Researcher: The target is UDP-3-O-[3-hydroxymyristoyl] glucosamine N-acyltransferase from Pasteurellaceae: MQKSYSLQELANQIGATLRGNADTVVANIAPLDKAQAHQLTFISNVKFRPLLKESQAGVLVVSEADVEFCAKESNLLIVKDPYVAYAILAQYMDSTPKAAKGIAPSAVISDGVSLGENVSIGANSVIEEGAILGDNVIIGANCFVGKTQKLLPVRNFGRM

The starting design is an 80-residue minibinder: GSEYEVDIEALKEFAENNARRRGMEPDIEVPEDIKGNPIVIAKDKKEREDGERVLFVHAKMEDGRLEINRFKEVFPSLSQ

Modelled complex:
């Protein structure tokens, strides 16, 4: 079952200014030249601006400078950097299951790995020799932790 | 707020290792999501006719846990 996302929900995730129908829904992401009404797309390279006018996408993620190239009826999520916004939305809309508690049976953990308390490791991930995963670390699916790499939370001493 | 934050240099190393394991020559950027969590973007420096190859790593602190995920590469045709 594929989840649908309202434009308002997506705007909130990336801090976008929304133009158009906030209740419109999209289900996934597609390339700029192929996106249809149920799909989100984005533009990050100005050479593709000619594609914006004719786009059939449910929503276009664009910068302010791109807006004038879009059709008046297009739904827009307007952001400072469409490429970064795309990265955020691609993760948000990713249906890959989050790691369950514990270590997935398909994960490969090499000799000499140090695992803290309450560590989770997702399916098909590989943890190489000598790596250190701190307490309460969650590694997602299909990840690679290199030899001797350390992944630990860092204490926040009041920055900002 | 969280008493802990993510080690950016460790995340860059993680992303680079993941990218190089996939045959990329990564160029790394680390923007943040709206909540200030780092997103590591590893773009392949090698020229490609079919677009860009990109790997994303997102790290966040949630419920006292440091969650690190690698997610799908960007569609190469979007960069053409």
């Amino acid at each position: 079952m594929q989840k649908s996302y309202s434009l308002q929900e997506l705007a909130n995730q990336i801090g976008a200014t929304l133009r158009g129908n906030a209740d419109t829904v999209v289900a996934n992401i597609a390339p700029l030249d192929k996106a249809q009404a149920h799909q989100l797309t984005f533009i990050s390279n100005v050479k593709f601006r000619p594609l914006l006018k004719e786009s059939q996408a449910g929503v276009l993620v664009v910068s302010e400078a791109d807006v004038e190239f879009c059709a008046k009826e297009s739904n827009l999520l307007i952001v400072k950097d469409p490429y970064v916004a795309y990265a955020i939305l691609a993760q948000y809309m990713d249906s890959t299951p989050k790691a369950a508690k514990g270590i997935a049976p398909s994960a490969v953990i090499s000799d000499g790995v140090s695992l803290g308390e309450n560590v989770s490791i997702g399916a098909n991930s590989v943890i190489e020799e000598g790596a250190i995963l701190g307490d309460n670390v969650i590694i997602g699916a299909n990840c690679f932790v290199g030899k001797t790499q350390k992944l630990l939370p860092v204490r926040n001493f009041g920055r900002m | 707020g969280s008493e802990y934050e993510v080690d950016i240099e460790a995340l860059k190393e993680f992303a680079e290792n993941n990218a190089r394991r996939r045959g990329m020559e990564p160029d790394i950027e680390v923007p943040e999501d709206i909540k200030g969590n780092p997103i590591v973007i590893a773009k392949d420096k090698k020229e490609r006719e079919d677009g860009e190859r990109v790997l994303f790593v997102h790290a966040k602190m949630e419920d006292g846990r440091l969650e690190i995920n690698r997610f799908k590469e960007v569609f190469p045709s979007l960069s053409q």

Where does it sit?

Modeller: Binder strand 4 pairs with the target backbone from N136 to G140, helix 1 lies across target F144, and the N-terminal loop follows target P153 to N156. The binder's sheet also covers the target helix spanning Y83 to Q91. All structures and binding changes here are computed, not measured.

Researcher: What happens with R to H at position 21, P to S at 31 and E to Q at 73?

Modeller: Predicted binding is improved, making this variant the baseline for further substitutions. In strand 4, neutral Q73 hydrogen-bonds to target Y86, where glutamate had no lasting partner. Binder H21 keeps the contact with target F144, while S31 only grazes target V84. The new bond may explain the gain, but it is not isolated.

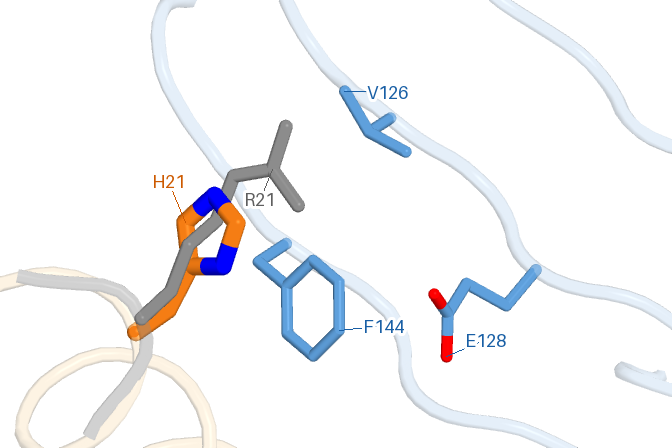
R to H at position 21 near target V126, E128 and F144, with the old side chain gray, the new orange and target residues blue. Each close-up shows one of several predicted models, with close polar atoms joined by dashes; the description keeps to bonds found in a majority of the models.

Researcher: And A to L at position 10, E to S at 32, L to Q at 66 and F to Y at 71?

Modeller: That scores below the baseline. Binder Q66 preserves strand 4's backbone pairing but loses the nonpolar contact with target V137. Binder L10 loses a backbone hydrogen bond to target Q149, and Y71 trades contact with target A87 for a hydrogen bond to Q91.

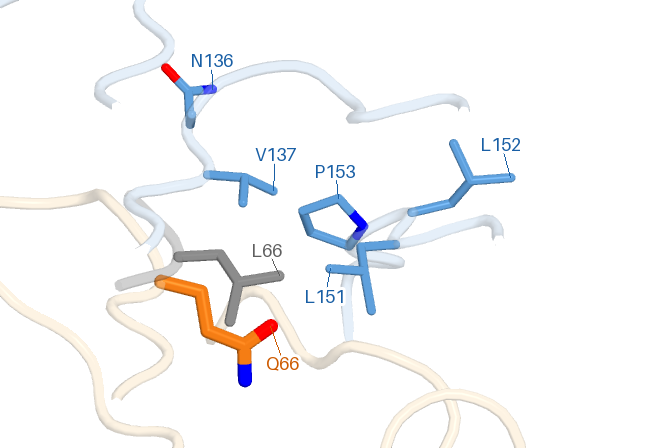
L to Q at position 66, with target V137, L152 and P153.

Researcher: What about I to L at position 34 and R to A at 70?

Modeller: The pair is predicted to improve binding and is carried forward. The binder's loop residue L34 reaches target G15 as well as I14. Binder A70 gives up arginine's hydrogen bond to the target N142 backbone, so that bond appears dispensable.

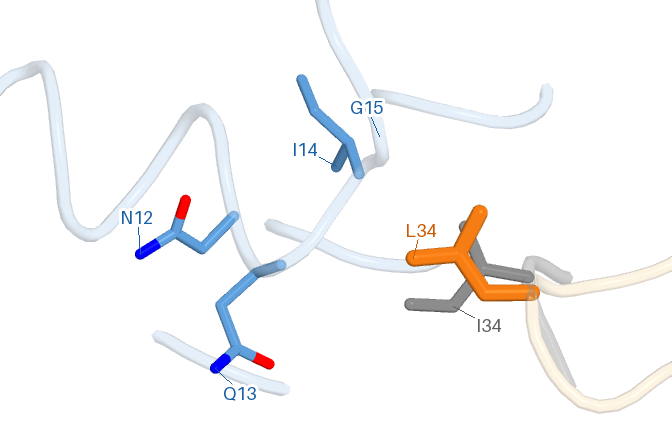
I to L at position 34, beside target I14 and G15.

Researcher: R to S at position 22, with L to S at 66?

Modeller: This variant is predicted to bind more weakly. In helix 1, R22 hydrogen-bonds to the target N142 backbone, which serine seems too short to reach. Binder S66 retains the strand pairing and contact with target P153, though with less nonpolar surface.

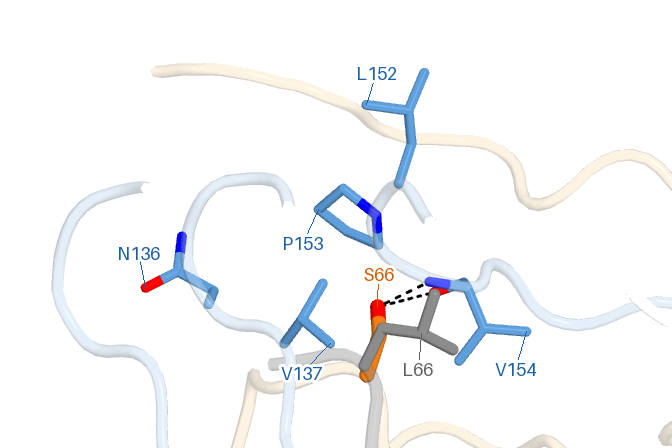
L to S at position 66, near target N136 and P153.

Researcher: How about Y to F at position 4, F to R at 14 and R to Q at 22?

Modeller: Predicted binding is sharply reduced. Binder F14 sits among target C143, V145, Q149 and L151; arginine loses V145 and brings a probably unwelcome charge to a largely nonpolar patch. Binder F4 slips off target P153 and R155, and Q22 loses the bond to target N142.

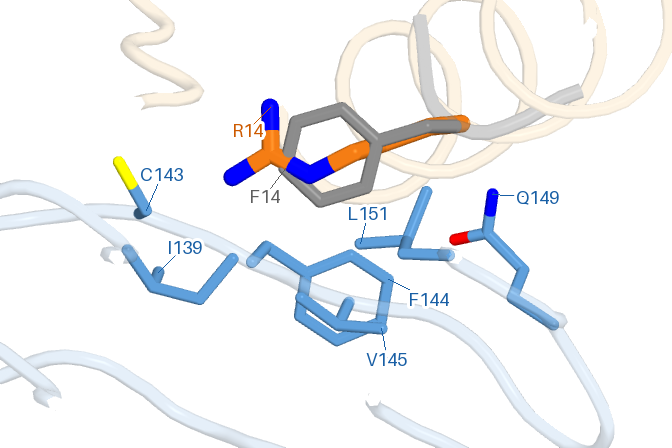
F to R at position 14, among target C143, V145 and L151.

Researcher: Take H to W at position 21, L to P at 34, K to R at 60 and L to P at 78.

Modeller: The variant is predicted to bind more tightly and becomes the baseline. Where histidine met only target F144, the broader tryptophan also covers V126, N142 and C143. Binder P34 exchanges target G15 for I88, and P78 adds target D33 to F48 and L51. This wider coverage plausibly outweighs placing binder R60 near the like-charged target K98.

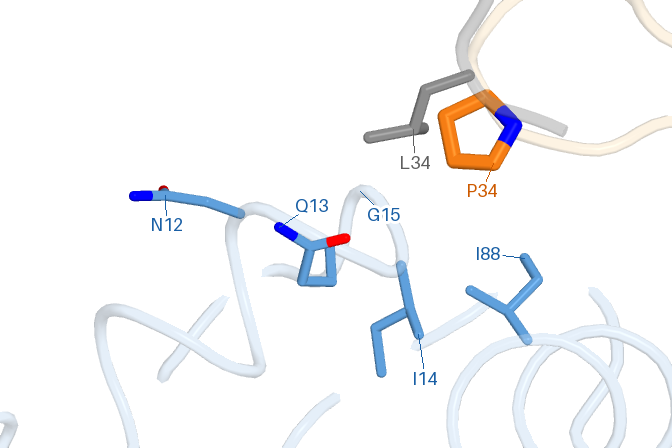
L to P at position 34, with target I14, G15 and I88.

Researcher: What of W to R at position 21 and P to L at 78?

Modeller: They are predicted to impair binding. Binder R21 forms a salt bridge with target E128 but keeps only F144 of tryptophan's partners, and L78 loses target L51. The charge pair apparently cannot repay the lost surface.

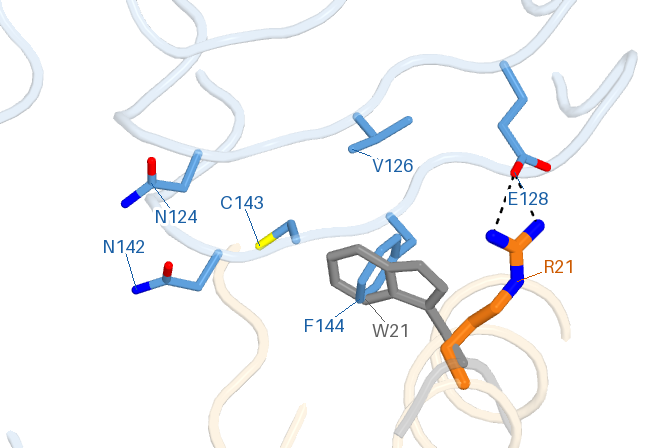
W to R at position 21, near target V126, E128 and F144.

Researcher: E to D at position 52 and F to L at 71?

Modeller: That scores far below the baseline. In strand 3, the shorter aspartate loses glutamate's hydrogen bond and contact with target Y83. Binder L71 meets target A90 instead of A87 and Q91. Both may loosen the hold on the target helix.

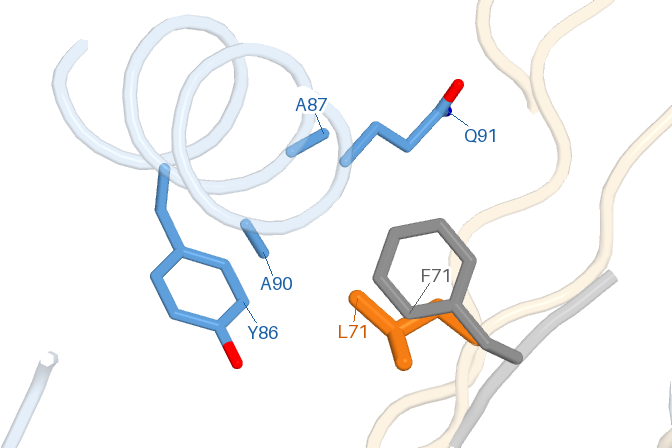
F to L at position 71, beside target A87, A90 and Q91.

Researcher: And R to A at position 22 with L to G at 66?

Modeller: Predicted binding falls steeply. Binder A22 cannot make arginine's bond to target N142. Glycine keeps the backbone pairing but loses target P153, and its flexibility may unsettle strand 4.

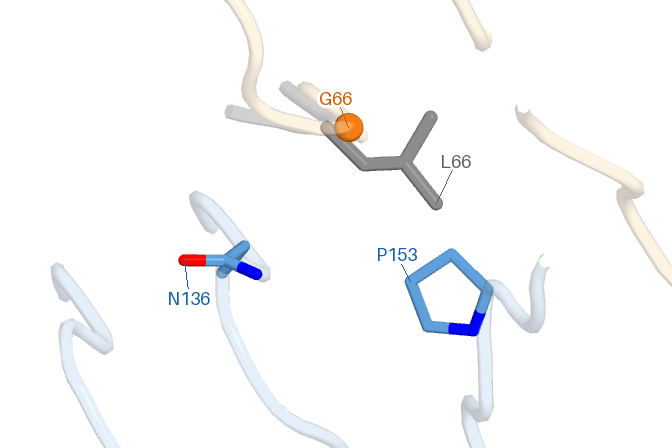
L to G at position 66, with target N136 and P153.

Researcher: What do Y to W at position 4, D to I at 7 and E to F at 67 do?

Modeller: Predicted binding is essentially unchanged, so the baseline stays. Binder W4 moves from target P153 and R155 to F157 and R159, I7 settles against target V154 and F157, and F67 still meets target I138. The N-terminal loop loses its backbone bonds to target V154 and N156, perhaps cancelling the gains.

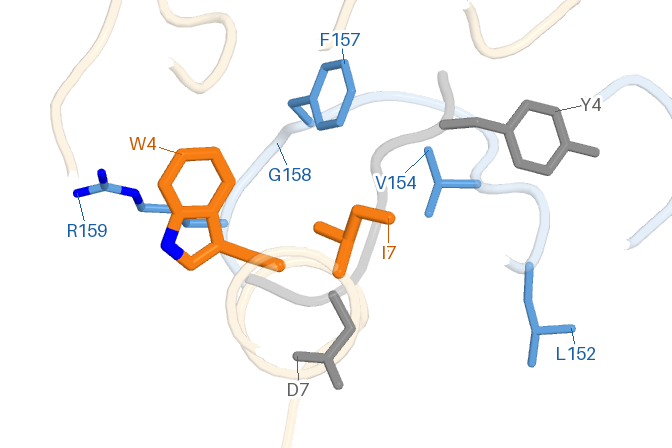
Y to W at position 4 and D to I at 7 near target V154, F157 and R159, with the old binder laid onto the new pose.

Researcher: N to A at position 17, P to G at 34 and R to K at 65?

Modeller: This variant is predicted to bind much more weakly. Binder K65 still lies against target N136 and I138, but lacks arginine's hydrogen bonds to S120 and the N118 backbone. Binder G34 loses target I14 and I88, whereas A17 keeps target F144.

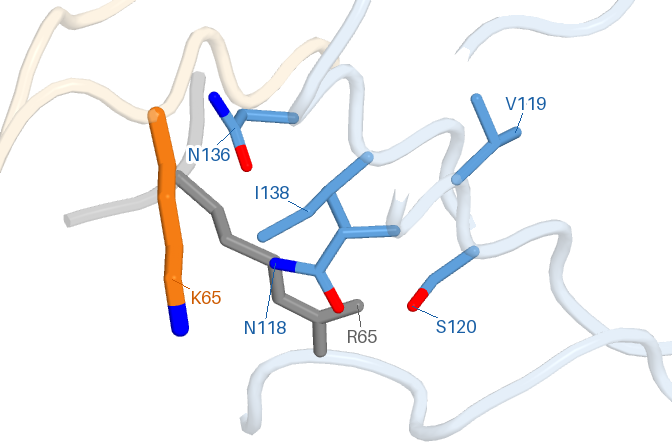
R to K at position 65, near target N118, S120 and I138.

Researcher: Consider E to D at position 5, F to Y at 14, E to D at 29 and D to N at 33.

Modeller: Together they are predicted to impair binding greatly. Binder Y14 loses target C143, and its hydroxyl may suit that patch poorly. Binder D5 and N33 keep their contacts, D29 no longer sits close to target D81, and F71 shifts off target A87 and Q91. These modest changes do not fully explain the drop.

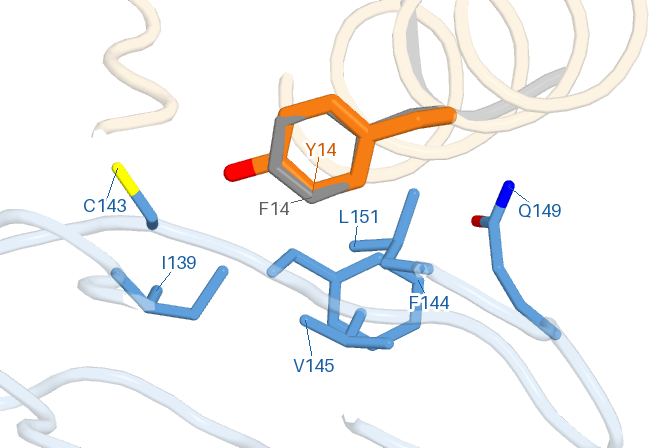
F to Y at position 14, among target C143, V145 and L151.

Researcher: What about D to W at position 33, K to E at 43 and L to F at 66?

Modeller: The variant scores far below the baseline. Binder W33 leaves target I88 for the stretch from V79 to A85, and F66 adds target V137 and L152. However, binder E43 only brushes target Y83, and binder E52 loses its hydrogen bond there. Extra bulk seemingly cannot compensate for disturbing that tyrosine's surroundings.

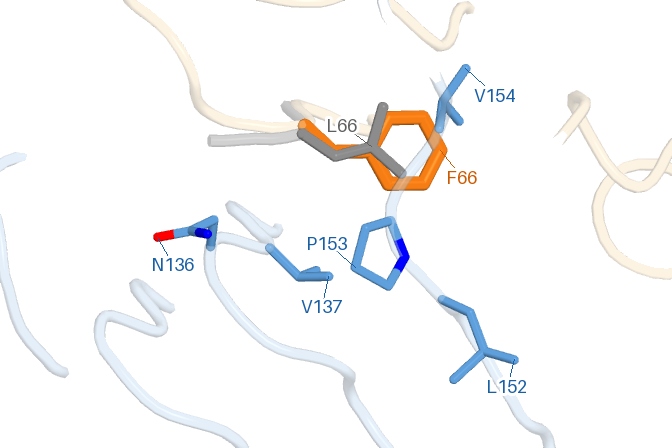
L to F at position 66, beside target V137, L152 and P153.

Researcher: R to K at position 60 and I to R at 68?

Modeller: Predicted binding is greatly reduced. Binder K60 remains near target K98, so suspicion falls on R68. It keeps the strand pairing and bonds to the target L152 backbone, but loses target I139 and brings charge to a nonpolar spot. Binder Y4 also loses its contacts.

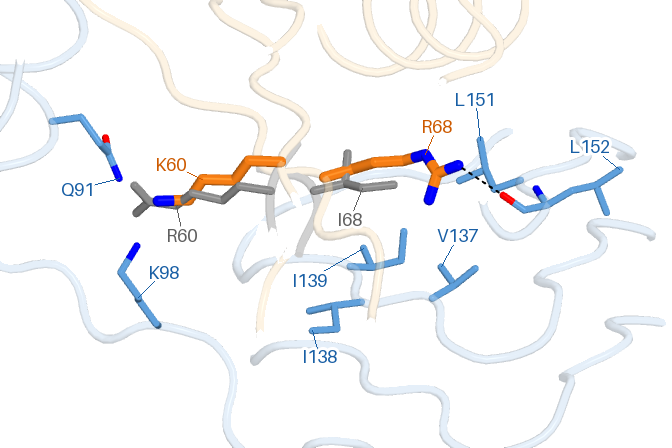
I to R at position 68 and R to K at 60, with target K98, I139 and L151.

Researcher: And P to T at position 34, I to L at 41 and F to A at 56?

Modeller: These are predicted to weaken binding. In strand 3, F56 spans target Y83, Y86 and A87, whereas the small alanine reaches only A87. Binder T34 loses target I88, and position 41 stays peripheral.

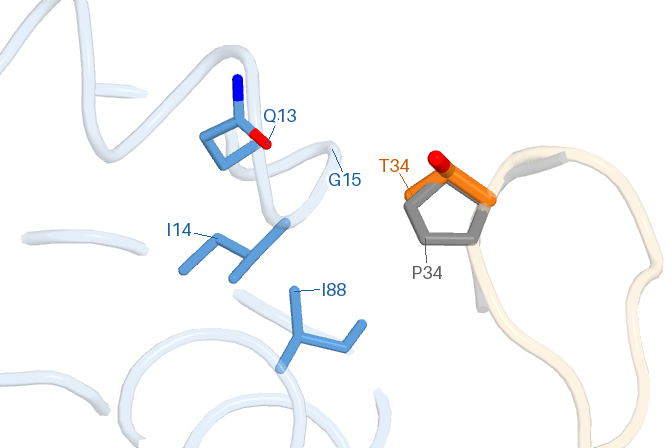
P to T at position 34, near target I14 and I88.

Researcher: How about N to D at position 18, E to Y at 52, E to Q at 67 and Q to L at 73?

Modeller: That variant is predicted to bind far more weakly. Binder L73 cannot keep the hydrogen bond to target Y86. Binder D18, Y52 and Q67 retain their contacts, with Y52 adding a bond to target S44. Meanwhile, binder W21 loses target V126, N142 and C143, possibly disturbed by the nearby charge of D18.

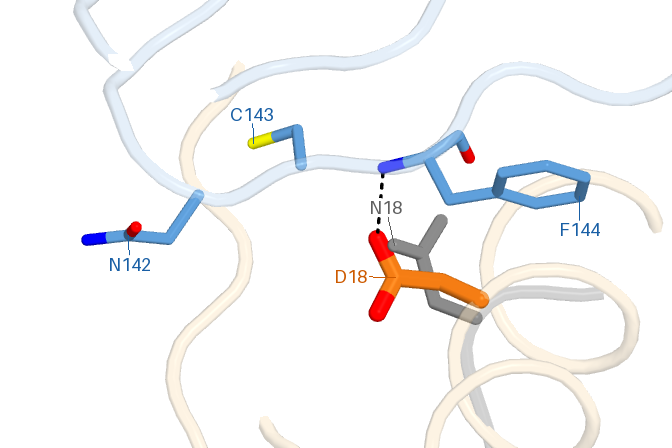
N to D at position 18, beside target N142, C143 and F144.

Researcher: Which design is best overall?

Modeller: The one carrying W21, S31, P34, R60, A70, Q73 and P78, which scores far above the start and has a confidently predicted interface: GSEYEVDIEALKEFAENNARWRGMEPDIEVSEDPKGNPIVIAKDKKEREDGERVLFVHARMEDGRLEINAFKQVFPSPSQ

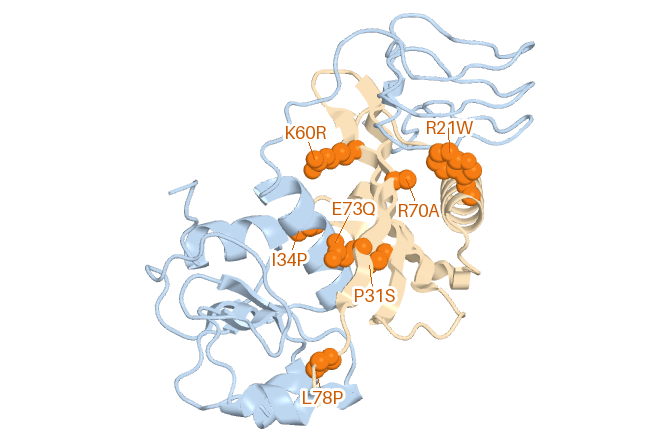
The final complex, with the target pale blue, the binder pale orange and side chains that differ from the start as orange spheres.

Researcher: What does this target want from a binder?

Modeller: The substitutions come in groups, so individual preferences are inferences. The predictions favor backbone pairing through binder L66 and I68, both aliphatic, with aromatic F14 and W21 covering the patch around target C143 and F144. Against the target helix, they favor phenylalanines at binder positions 56 and 71, with E52 and Q73 hydrogen-bonding to target Y83 and Y86. Binder arginines 22 and 65 supply long-reaching hydrogen bonds, and prolines suit loop positions 34 and 78.

They disfavor charge at binder positions 14 and 68, replacing L66, and shortening the side chains at 22, 52 or 56. Even conservative swaps, such as tyrosine at 14 or lysine at 65, accompany large predicted losses, and added contacts are no assurance of a gain when established ones are displaced.